Side-chain swaps in a minibinder against a DUF6894 domain

An isoleucine sits on a helix of the DUF6894 domain-containing protein from Alphaproteobacteria, a greasy side chain in a site bordered by aspartates and glutamates. This protein was the target for a helical minibinder of 94 residues. All structures and binding effects described here were predicted by computation, and none was measured in an experiment.

Target sequence: MAQYFLHVHNGTGFTRDEEGQDFADLTAARIGAIDGIRSILSEEVRSGALDLAGQVEVTDAAGHIALTLPFEEAVEIHRRSTTIEESL

Starting binder: NNNEKSFEELVQDLKRAAKSPDAKERARQVLEYAIEQYYKQRLLGKLRGQRIVNLAKVGSPEIRQALKEAGEELAGEFPDKLPSIYKKLKEVLQ

Predicted structure:
């Protein structure tokens, strides 16, 4: 078990995670960050926007950056030769 | 409420209604949405909670008062459902 902090950089700026969360390891923290990004993007799509320029910055308890996860790495964007998008 | 509004649309509704009798109800909608999101997904809820905290820090006195009143109503009605978002908001609004 290790404590990680999931900070968000996006179009509204920087959101510091002051609470942190316990994960089994860094792989589990990455899975949690992916789930969080997908939830953020899903909510943005409801208002008609999809901004993939953001990222989650995962730090350990000492404040060291353990992982930087761009929003675009949490999803796959599929396009066909016609204008049909995959579900979000 | 209408599930089709986004969180930011609810924030804009509060801003537009800040000096009207509706301000508290709009603030309540913003808070309820953020709390609901926190229980669905902590990261999204923390993002929404920080947006509300920032709004309280830089918002007009009317927005601050509306958020304070709505938060107090929710704390009285649902004392077991207020996550860390509400605790931080109370500190800013004092």
């Amino acid at each position: 078990m290790a404590q990680y902090f999931l900070h968000v950089h996006n179009g509204t700026g920087f959101t510091r995670d002051e609470e942190g969360q316990d994960f089994a390891d860094l792989t589990a923290a990455r899975i949690g960050a992916i789930d969080g990004i997908r939830s953020i993007l899903s909510e943005e799509v409801r208002s008609g926007a999809l901004d993939l320029a953001g990222q989650v910055e995962v730090t350990d308890a000492a404040g060291h950056i353990a992982l930087t996860l761009p929003f675009e790495e949490a999803v796959e964007i599929h396009r066909r030769s016609t204008t049909i998008e995959e579900s979000l | 409420n209408n599930n089709e509004k986004s969180f930011e649309e609810l924030v804009q509704d509060l801003k537009r209604a800040a000096k009207s009798p509706d301000a508290k109800e709009r603030a309540r909608q913003v808070l309820e949405y953020a709390i609901e999101q926190y229980y669905k997904q902590r990261l999204l809820g923390k993002l929404r909670g920080q947006r509300i905290v920032n709004l309280a820090k830089v918002g007009s006195p009317e927005i601050r008062q509306a958020l304070k009143e709505a938060g107090e109503e929710l704390a009285g009605e649902f004392p077991d459902k207020l996550p860390s978002i509400y605790k931080k908001l109370k500190e800013v609004l004092q």

Each variant was made from, and compared with, the best design so far, called the parent.

The first variant had tyrosine in place of Leu47 and lysine in place of Pro83. Leu47, on the binder's third helix, lay against target Val8, Thr15 and Ile40, while Pro83, on the fifth, had no lasting contact. With these swaps, the binder was predicted to rank above the parent, and both were kept. Tyr47 still met target Val8 and Ile40 and added hydrogen bonds to Asn10, Thr12 and Glu44, whereas Lys83 found no steady partner. A ring tipped with a hydroxyl plausibly suited this greasy patch with its polar rim, though neither swap was tested alone.

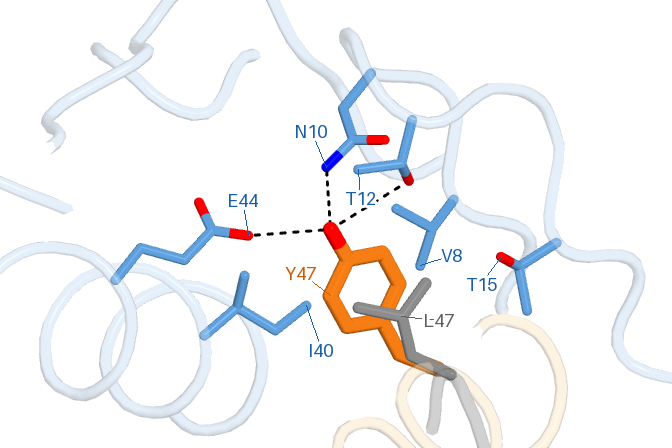
Tyrosine (orange) in place of binder Leu47 (gray), with target Val8, Asn10, Thr12, Thr15, Ile40 and Glu44 in blue. Dashes in these pictures mark polar contacts in a single prediction; some don't hold up in repeat predictions, and the text doesn't count them.

Next came phenylalanine in place of Gln41, a binder loop residue that rested on target Asp35 and hydrogen-bonded to it. The computed verdict on binding was much worse. The variant could not be placed reliably on the target, so its contacts were unknown. A phenyl ring cannot donate that hydrogen bond, and its bulk may also have fitted poorly.

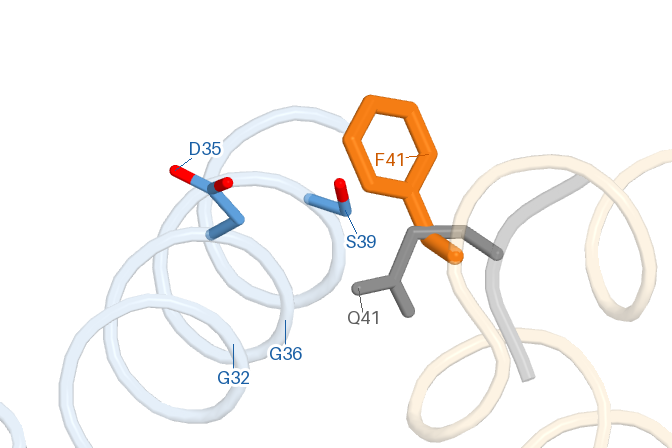
Phenylalanine in place of binder Gln41, with target Gly32, Asp35, Gly36 and Ser39.

Another variant put lysine in place of Leu44, which reached from the third helix to target Ser39, Ile40 and Glu43. When introduced into this binder, the swap severely impaired predicted binding. No trustworthy bound arrangement emerged. Burying a charge beside target Ile40 probably cost more than any attraction to Glu43 could repay.

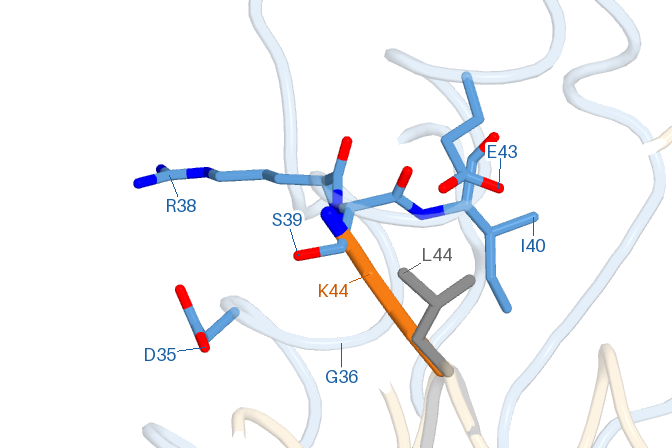
Lysine in place of binder Leu44, laid onto the parent's pose, with target Ser39, Ile40, Glu43 and their neighbours.

Lysine was then tried in place of Gln41, the binder's hydrogen-bond partner for target Asp35. With this swap, the binder likely ranked far below the parent, and its position on the target was uncertain. A positive charge might seem a natural match for aspartate, but the lysine and phenylalanine results together suggested a need for glutamine's particular size and neutral amide.

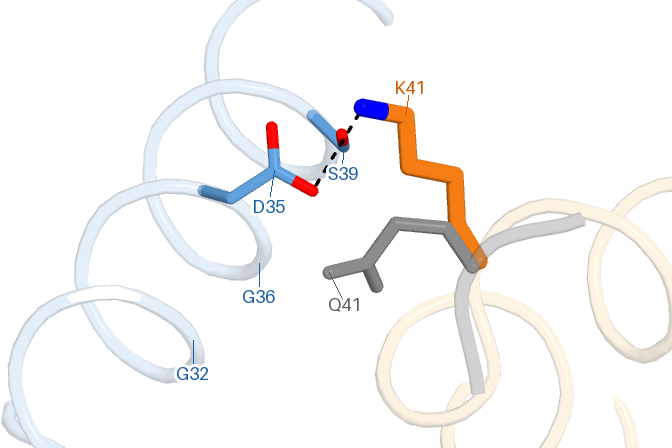
Lysine in place of binder Gln41, with target Gly32, Asp35, Gly36 and Ser39.

On the third helix, valine went in place of Arg51, which leaned on target Thr12. The verdict was a steep fall in predicted binding. There was no dependable pose to inspect. Valine is short, branches close to the backbone and favors helices less than arginine does, so it may have sacrificed both reach and helix stability, along with a charge suited to this acidic target.

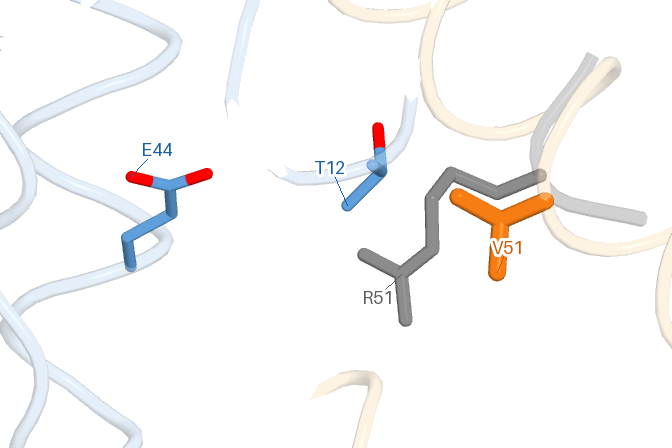
Valine in place of binder Arg51, with target Thr12 and Glu44.

Near the binder's amino terminus, glycine went in place of Glu4, a loop residue that only grazed target Arg46. Once introduced, the swap improved modelled binding, and the variant became the parent. The backbone of Gly4 hydrogen-bonded to target Arg46. Glycine's flexibility may have let the loop turn toward the arginine, which the glutamate had hardly engaged despite its opposite charge.

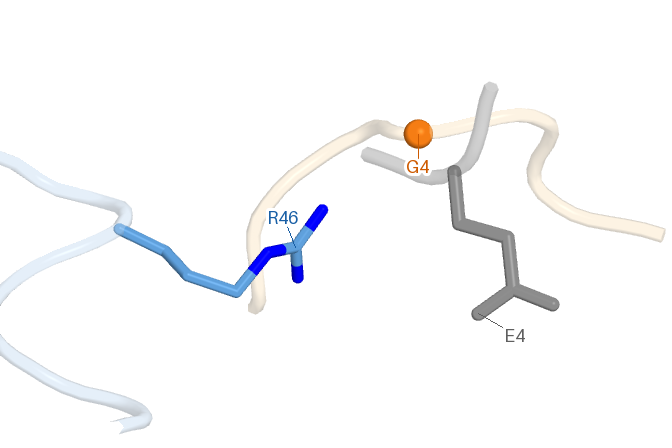
Glycine in place of binder Glu4, with target Arg46 and the old binder laid onto the new pose.

The next swap was histidine in place of Lys46, a third-helix residue that formed salt bridges with target Asp17 and Glu19. With histidine there, the binder was expected to rank far below the parent. His46 touched and hydrogen-bonded to target Glu19, but the salt bridges were gone. A shorter, mostly neutral side chain probably could not serve this acidic loop as lysine had.

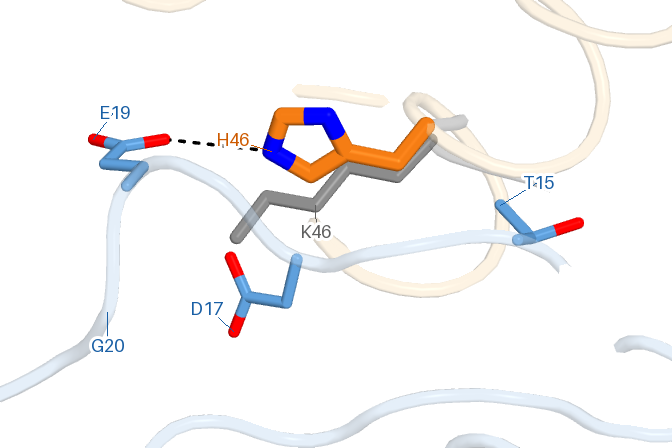
Histidine in place of binder Lys46, with target Thr15, Asp17, Glu19 and Gly20.

A fifth-helix variant combined alanine in place of Lys81 with isoleucine in place of Lys88. Lys81 had just brushed target Glu19, while Lys88 lay against target Glu18 and hydrogen-bonded to the backbone of Arg16. The verdict for the pair was greatly worsened predicted binding. No reliable complex was obtained. Losing the amine of Lys88 was a plausible cause, but the effects of the swaps could not be separated.

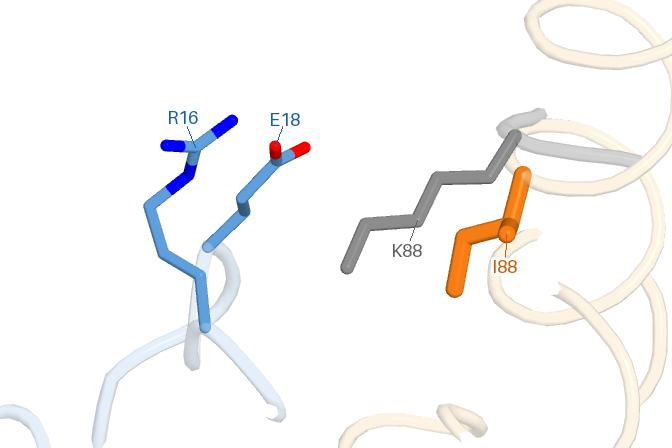
Isoleucine in place of binder Lys88, laid onto the parent's pose, with target Arg16 and Glu18.

Glutamate was tried in place of Gln50, which sat on the third helix against target Thr15. When introduced, it sharply impaired computed binding. Glu50 still touched that threonine, and binder Tyr47 no longer rested on target Glu44, changes too small to explain the result. Since glutamate and glutamine are nearly the same shape, repulsion from the acidic target was the likelier reason.

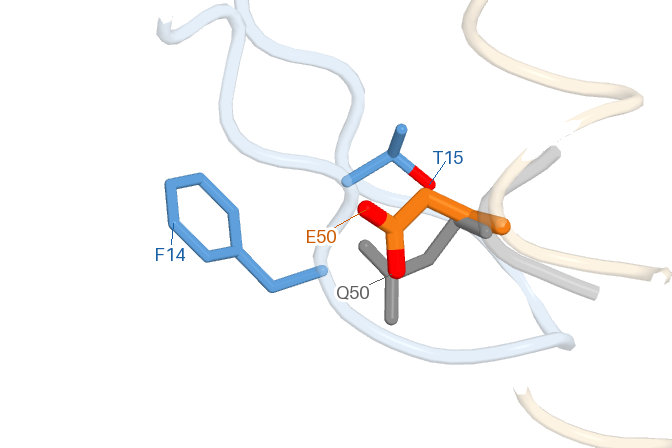
Glutamate in place of binder Gln50, with target Phe14 and Thr15.

Glycine then went in place of Lys81, the fifth-helix residue at the edge of target Glu19. With this swap, the binder was predicted to rank far above the parent, which it replaced. Gly81 itself scarcely reached the target. However, binder Ser84 now touched target Glu18 and made a backbone hydrogen bond to Glu19, and binder Arg42 paired with target Asp17, while some other contacts lapsed. Removing the long side chain may have let the fifth helix settle differently against the acidic loop.

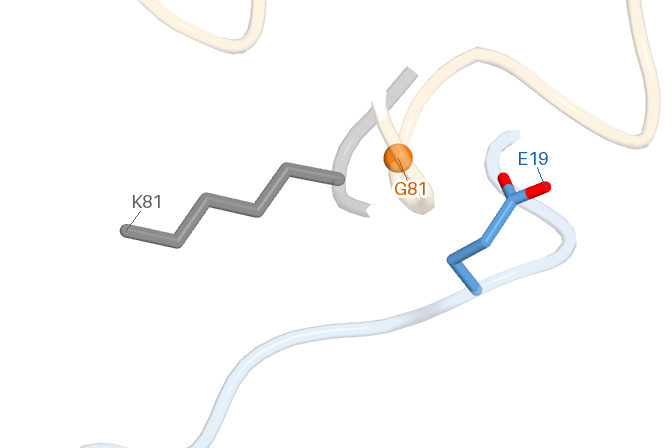
Glycine in place of binder Lys81, with target Glu19.

At the start of the third helix, proline went in place of Arg42, which had a salt bridge to target Asp17, a hydrogen bond to the backbone of Gly20 and contact with Gln21. The computed verdict on binding was steady, and the parent stayed. Pro42 kept only the contact with target Gln21. Proline is often tolerated in a helix's first turn, and the arginine's polar bonds apparently added little net benefit.

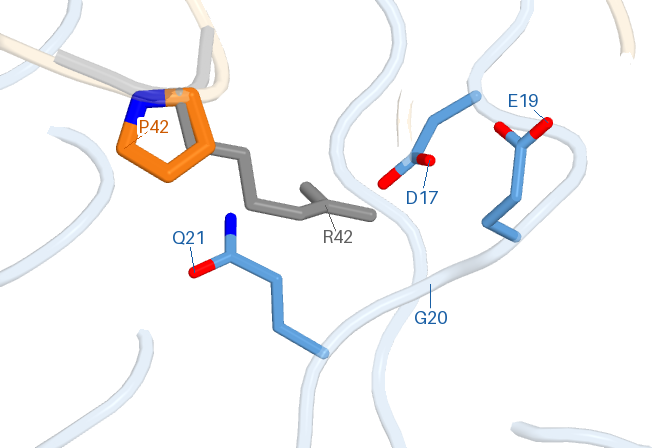
Proline in place of binder Arg42, with target Asp17, Glu19, Gly20 and Gln21.

The following variant had asparagine in place of Leu82, a fifth-helix residue in marginal contact with target Glu19. In this binder, the swap heavily impaired predicted binding. Asn82 had no persistent target partner, and binder Arg42 lost its hold on target Asp17, Gly20 and Gln21. Since that arginine had seemed dispensable, the contacts explained little. The leucine may instead have supported the binder's own fold.

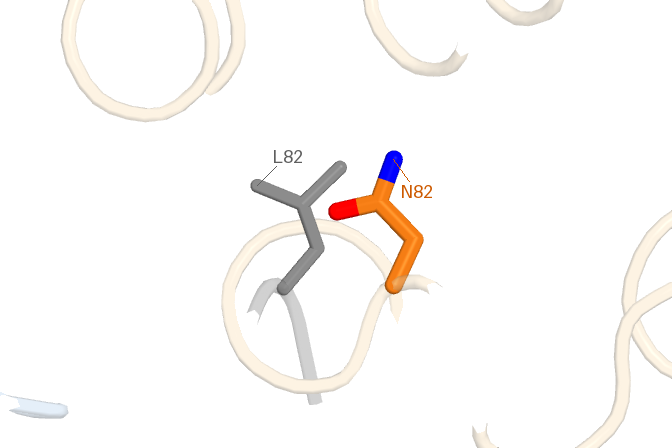
Asparagine in place of binder Leu82, with the old binder laid onto the new pose and no target residue near enough to draw.

On the second helix, glutamate went in place of Tyr33, which hydrogen-bonded to target Glu43 and Arg46. With glutamate there, the binder likely ranked below the parent. Those hydrogen bonds disappeared, and Glu33 sat close to target Glu43. The meeting of like charges probably added to the cost of the lost bonds.

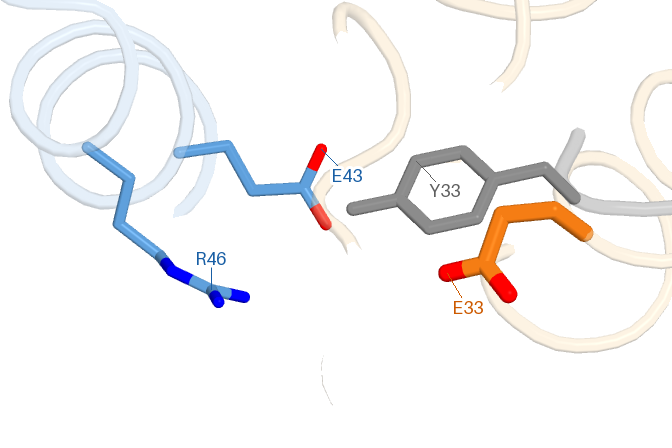
Glutamate in place of binder Tyr33, with target Glu43 and Arg46.

Leucine was tried in place of Arg48, a third-helix residue that in this comparison formed a salt bridge with target Glu44. The verdict was improved predicted binding, and the swap was carried forward. Leu48 only skimmed target Glu43, but binder Phe7 and Tyr33 now pressed against that glutamate, with Phe7 adding a backbone hydrogen bond. A few contacts elsewhere dropped away. The gain may have come from this rearrangement, as exposed salt bridges are often worth little.

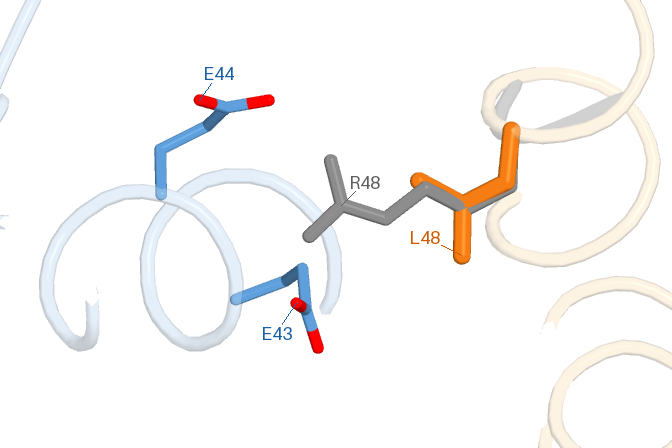
Leucine in place of binder Arg48, with target Glu43 and Glu44.

A third-helix variant paired methionine in place of Leu43 with serine in place of Leu44. Leu43 nestled among target Leu6, Val8, Gly36 and Ile40, and Leu44 covered target Ser39, Ile40 and Glu43. Introduced together, the swaps had no clear effect on modelled binding and were not kept. Met43 retained the leucine's partners and also reached target Ala33 and Val56, while Ser44 hydrogen-bonded to target Ser39 and still touched Ile40. Each may have been harmless, or one may have offset the other.

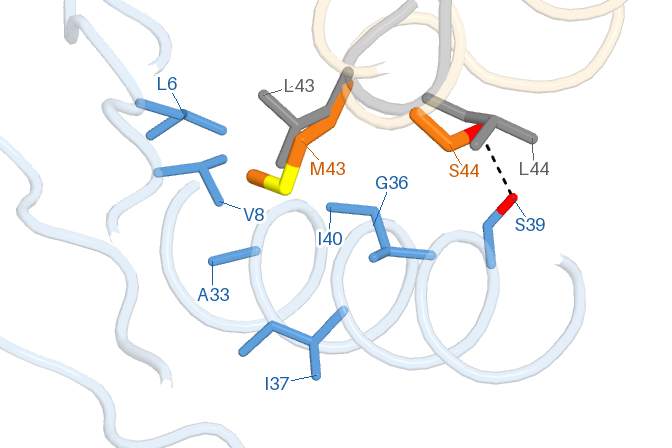
Methionine and serine in place of binder Leu43 and Leu44, with target Leu6, Val8, Ala33, Gly36, Ile37, Ser39 and Ile40.

Glutamine went in place of Arg42, which in the current parent formed a salt bridge with target Glu19. With this swap, the binder was predicted to rank alongside the parent, which was retained. Gln42 lay against target Gln21, and binder Ser84 picked up hydrogen bonds to target Glu19, perhaps making up for the lost bridge.

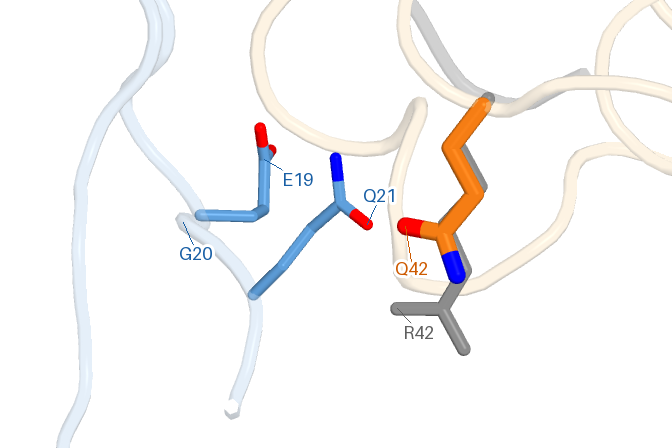
Glutamine in place of binder Arg42, with target Glu19, Gly20 and Gln21.

Aspartate in place of Arg42 reversed the charge of that same partner of target Glu19. The computed verdict on binding was steady, leaving the parent unchanged. Asp42 touched and hydrogen-bonded to target Gln21. Having a neutral partner within reach may explain why this position tolerated an acid.

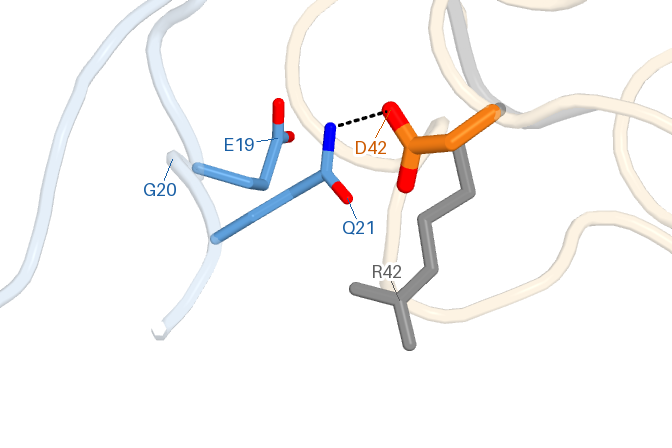
Aspartate in place of binder Arg42, with target Glu19, Gly20 and Gln21.

Another fifth-helix variant put lysine in place of both Gly81, which lay just within reach of target Glu19, and Ser84, which rested on target Glu18. When introduced, the pair impaired predicted binding and was set aside. Lys84 formed a salt bridge with target Glu19, and Lys81 made no lasting contact. Meanwhile binder Arg42 and Lys88 lost their bridges to target Glu19 and Glu18, respectively. Undoing the earlier glycine swap could account for the decline, though Lys84 was never tested alone.

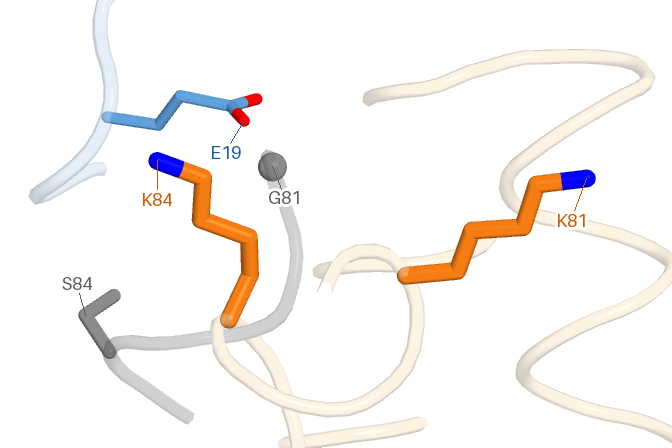
Lysines in place of binder Gly81 and Ser84, with target Glu19 and the old binder laid onto the new pose.

The best design overall was therefore the variant that introduced Leu48, which also carried Gly4, Tyr47, Gly81 and Lys83. It was predicted to bind far better than the starting binder, and its interface was modelled with confidence.

Final binder: NNNGKSFEELVQDLKRAAKSPDAKERARQVLEYAIEQYYKQRLLGKYLGQRIVNLAKVGSPEIRQALKEAGEELAGEFPDGLKSIYKKLKEVLQ

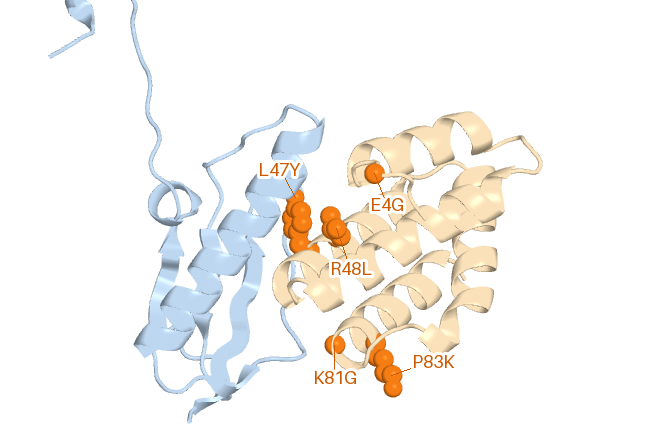
The whole final complex, with the target pale blue, the binder pale orange and side chains that differ from the start as orange spheres.

For this target, the predictions favored a third helix with a hydrophobic center and polar edges. Binder Leu43 and Leu44 covered the patch around target Val8 and Ile40, with a methionine and serine pair an acceptable alternative, and Tyr47 linked that patch to target Asn10, Thr12 and Glu44. Around them, the favored binder residues were Gln41 for target Asp35, Gln50 for target Thr15, and Tyr33 for target Glu43 and Arg46. Long, positive side chains suited binder position 46, facing target Asp17 and Glu19, position 51, facing target Thr12 and Glu44, and probably position 88, facing target Glu18.

At the binder's margins, the predictions preferred glycine at positions 4 and 81 and leucine at 48 and 82, while position 42 accepted every side chain tried. They disfavored glutamate at 33 or 50, lysine at 44, phenylalanine or lysine at 41, histidine at 46, valine at 51 and asparagine at 82. Although the site was acidic, positive charge was favored only at particular positions, and adding it elsewhere was no dependable route to better predicted binding.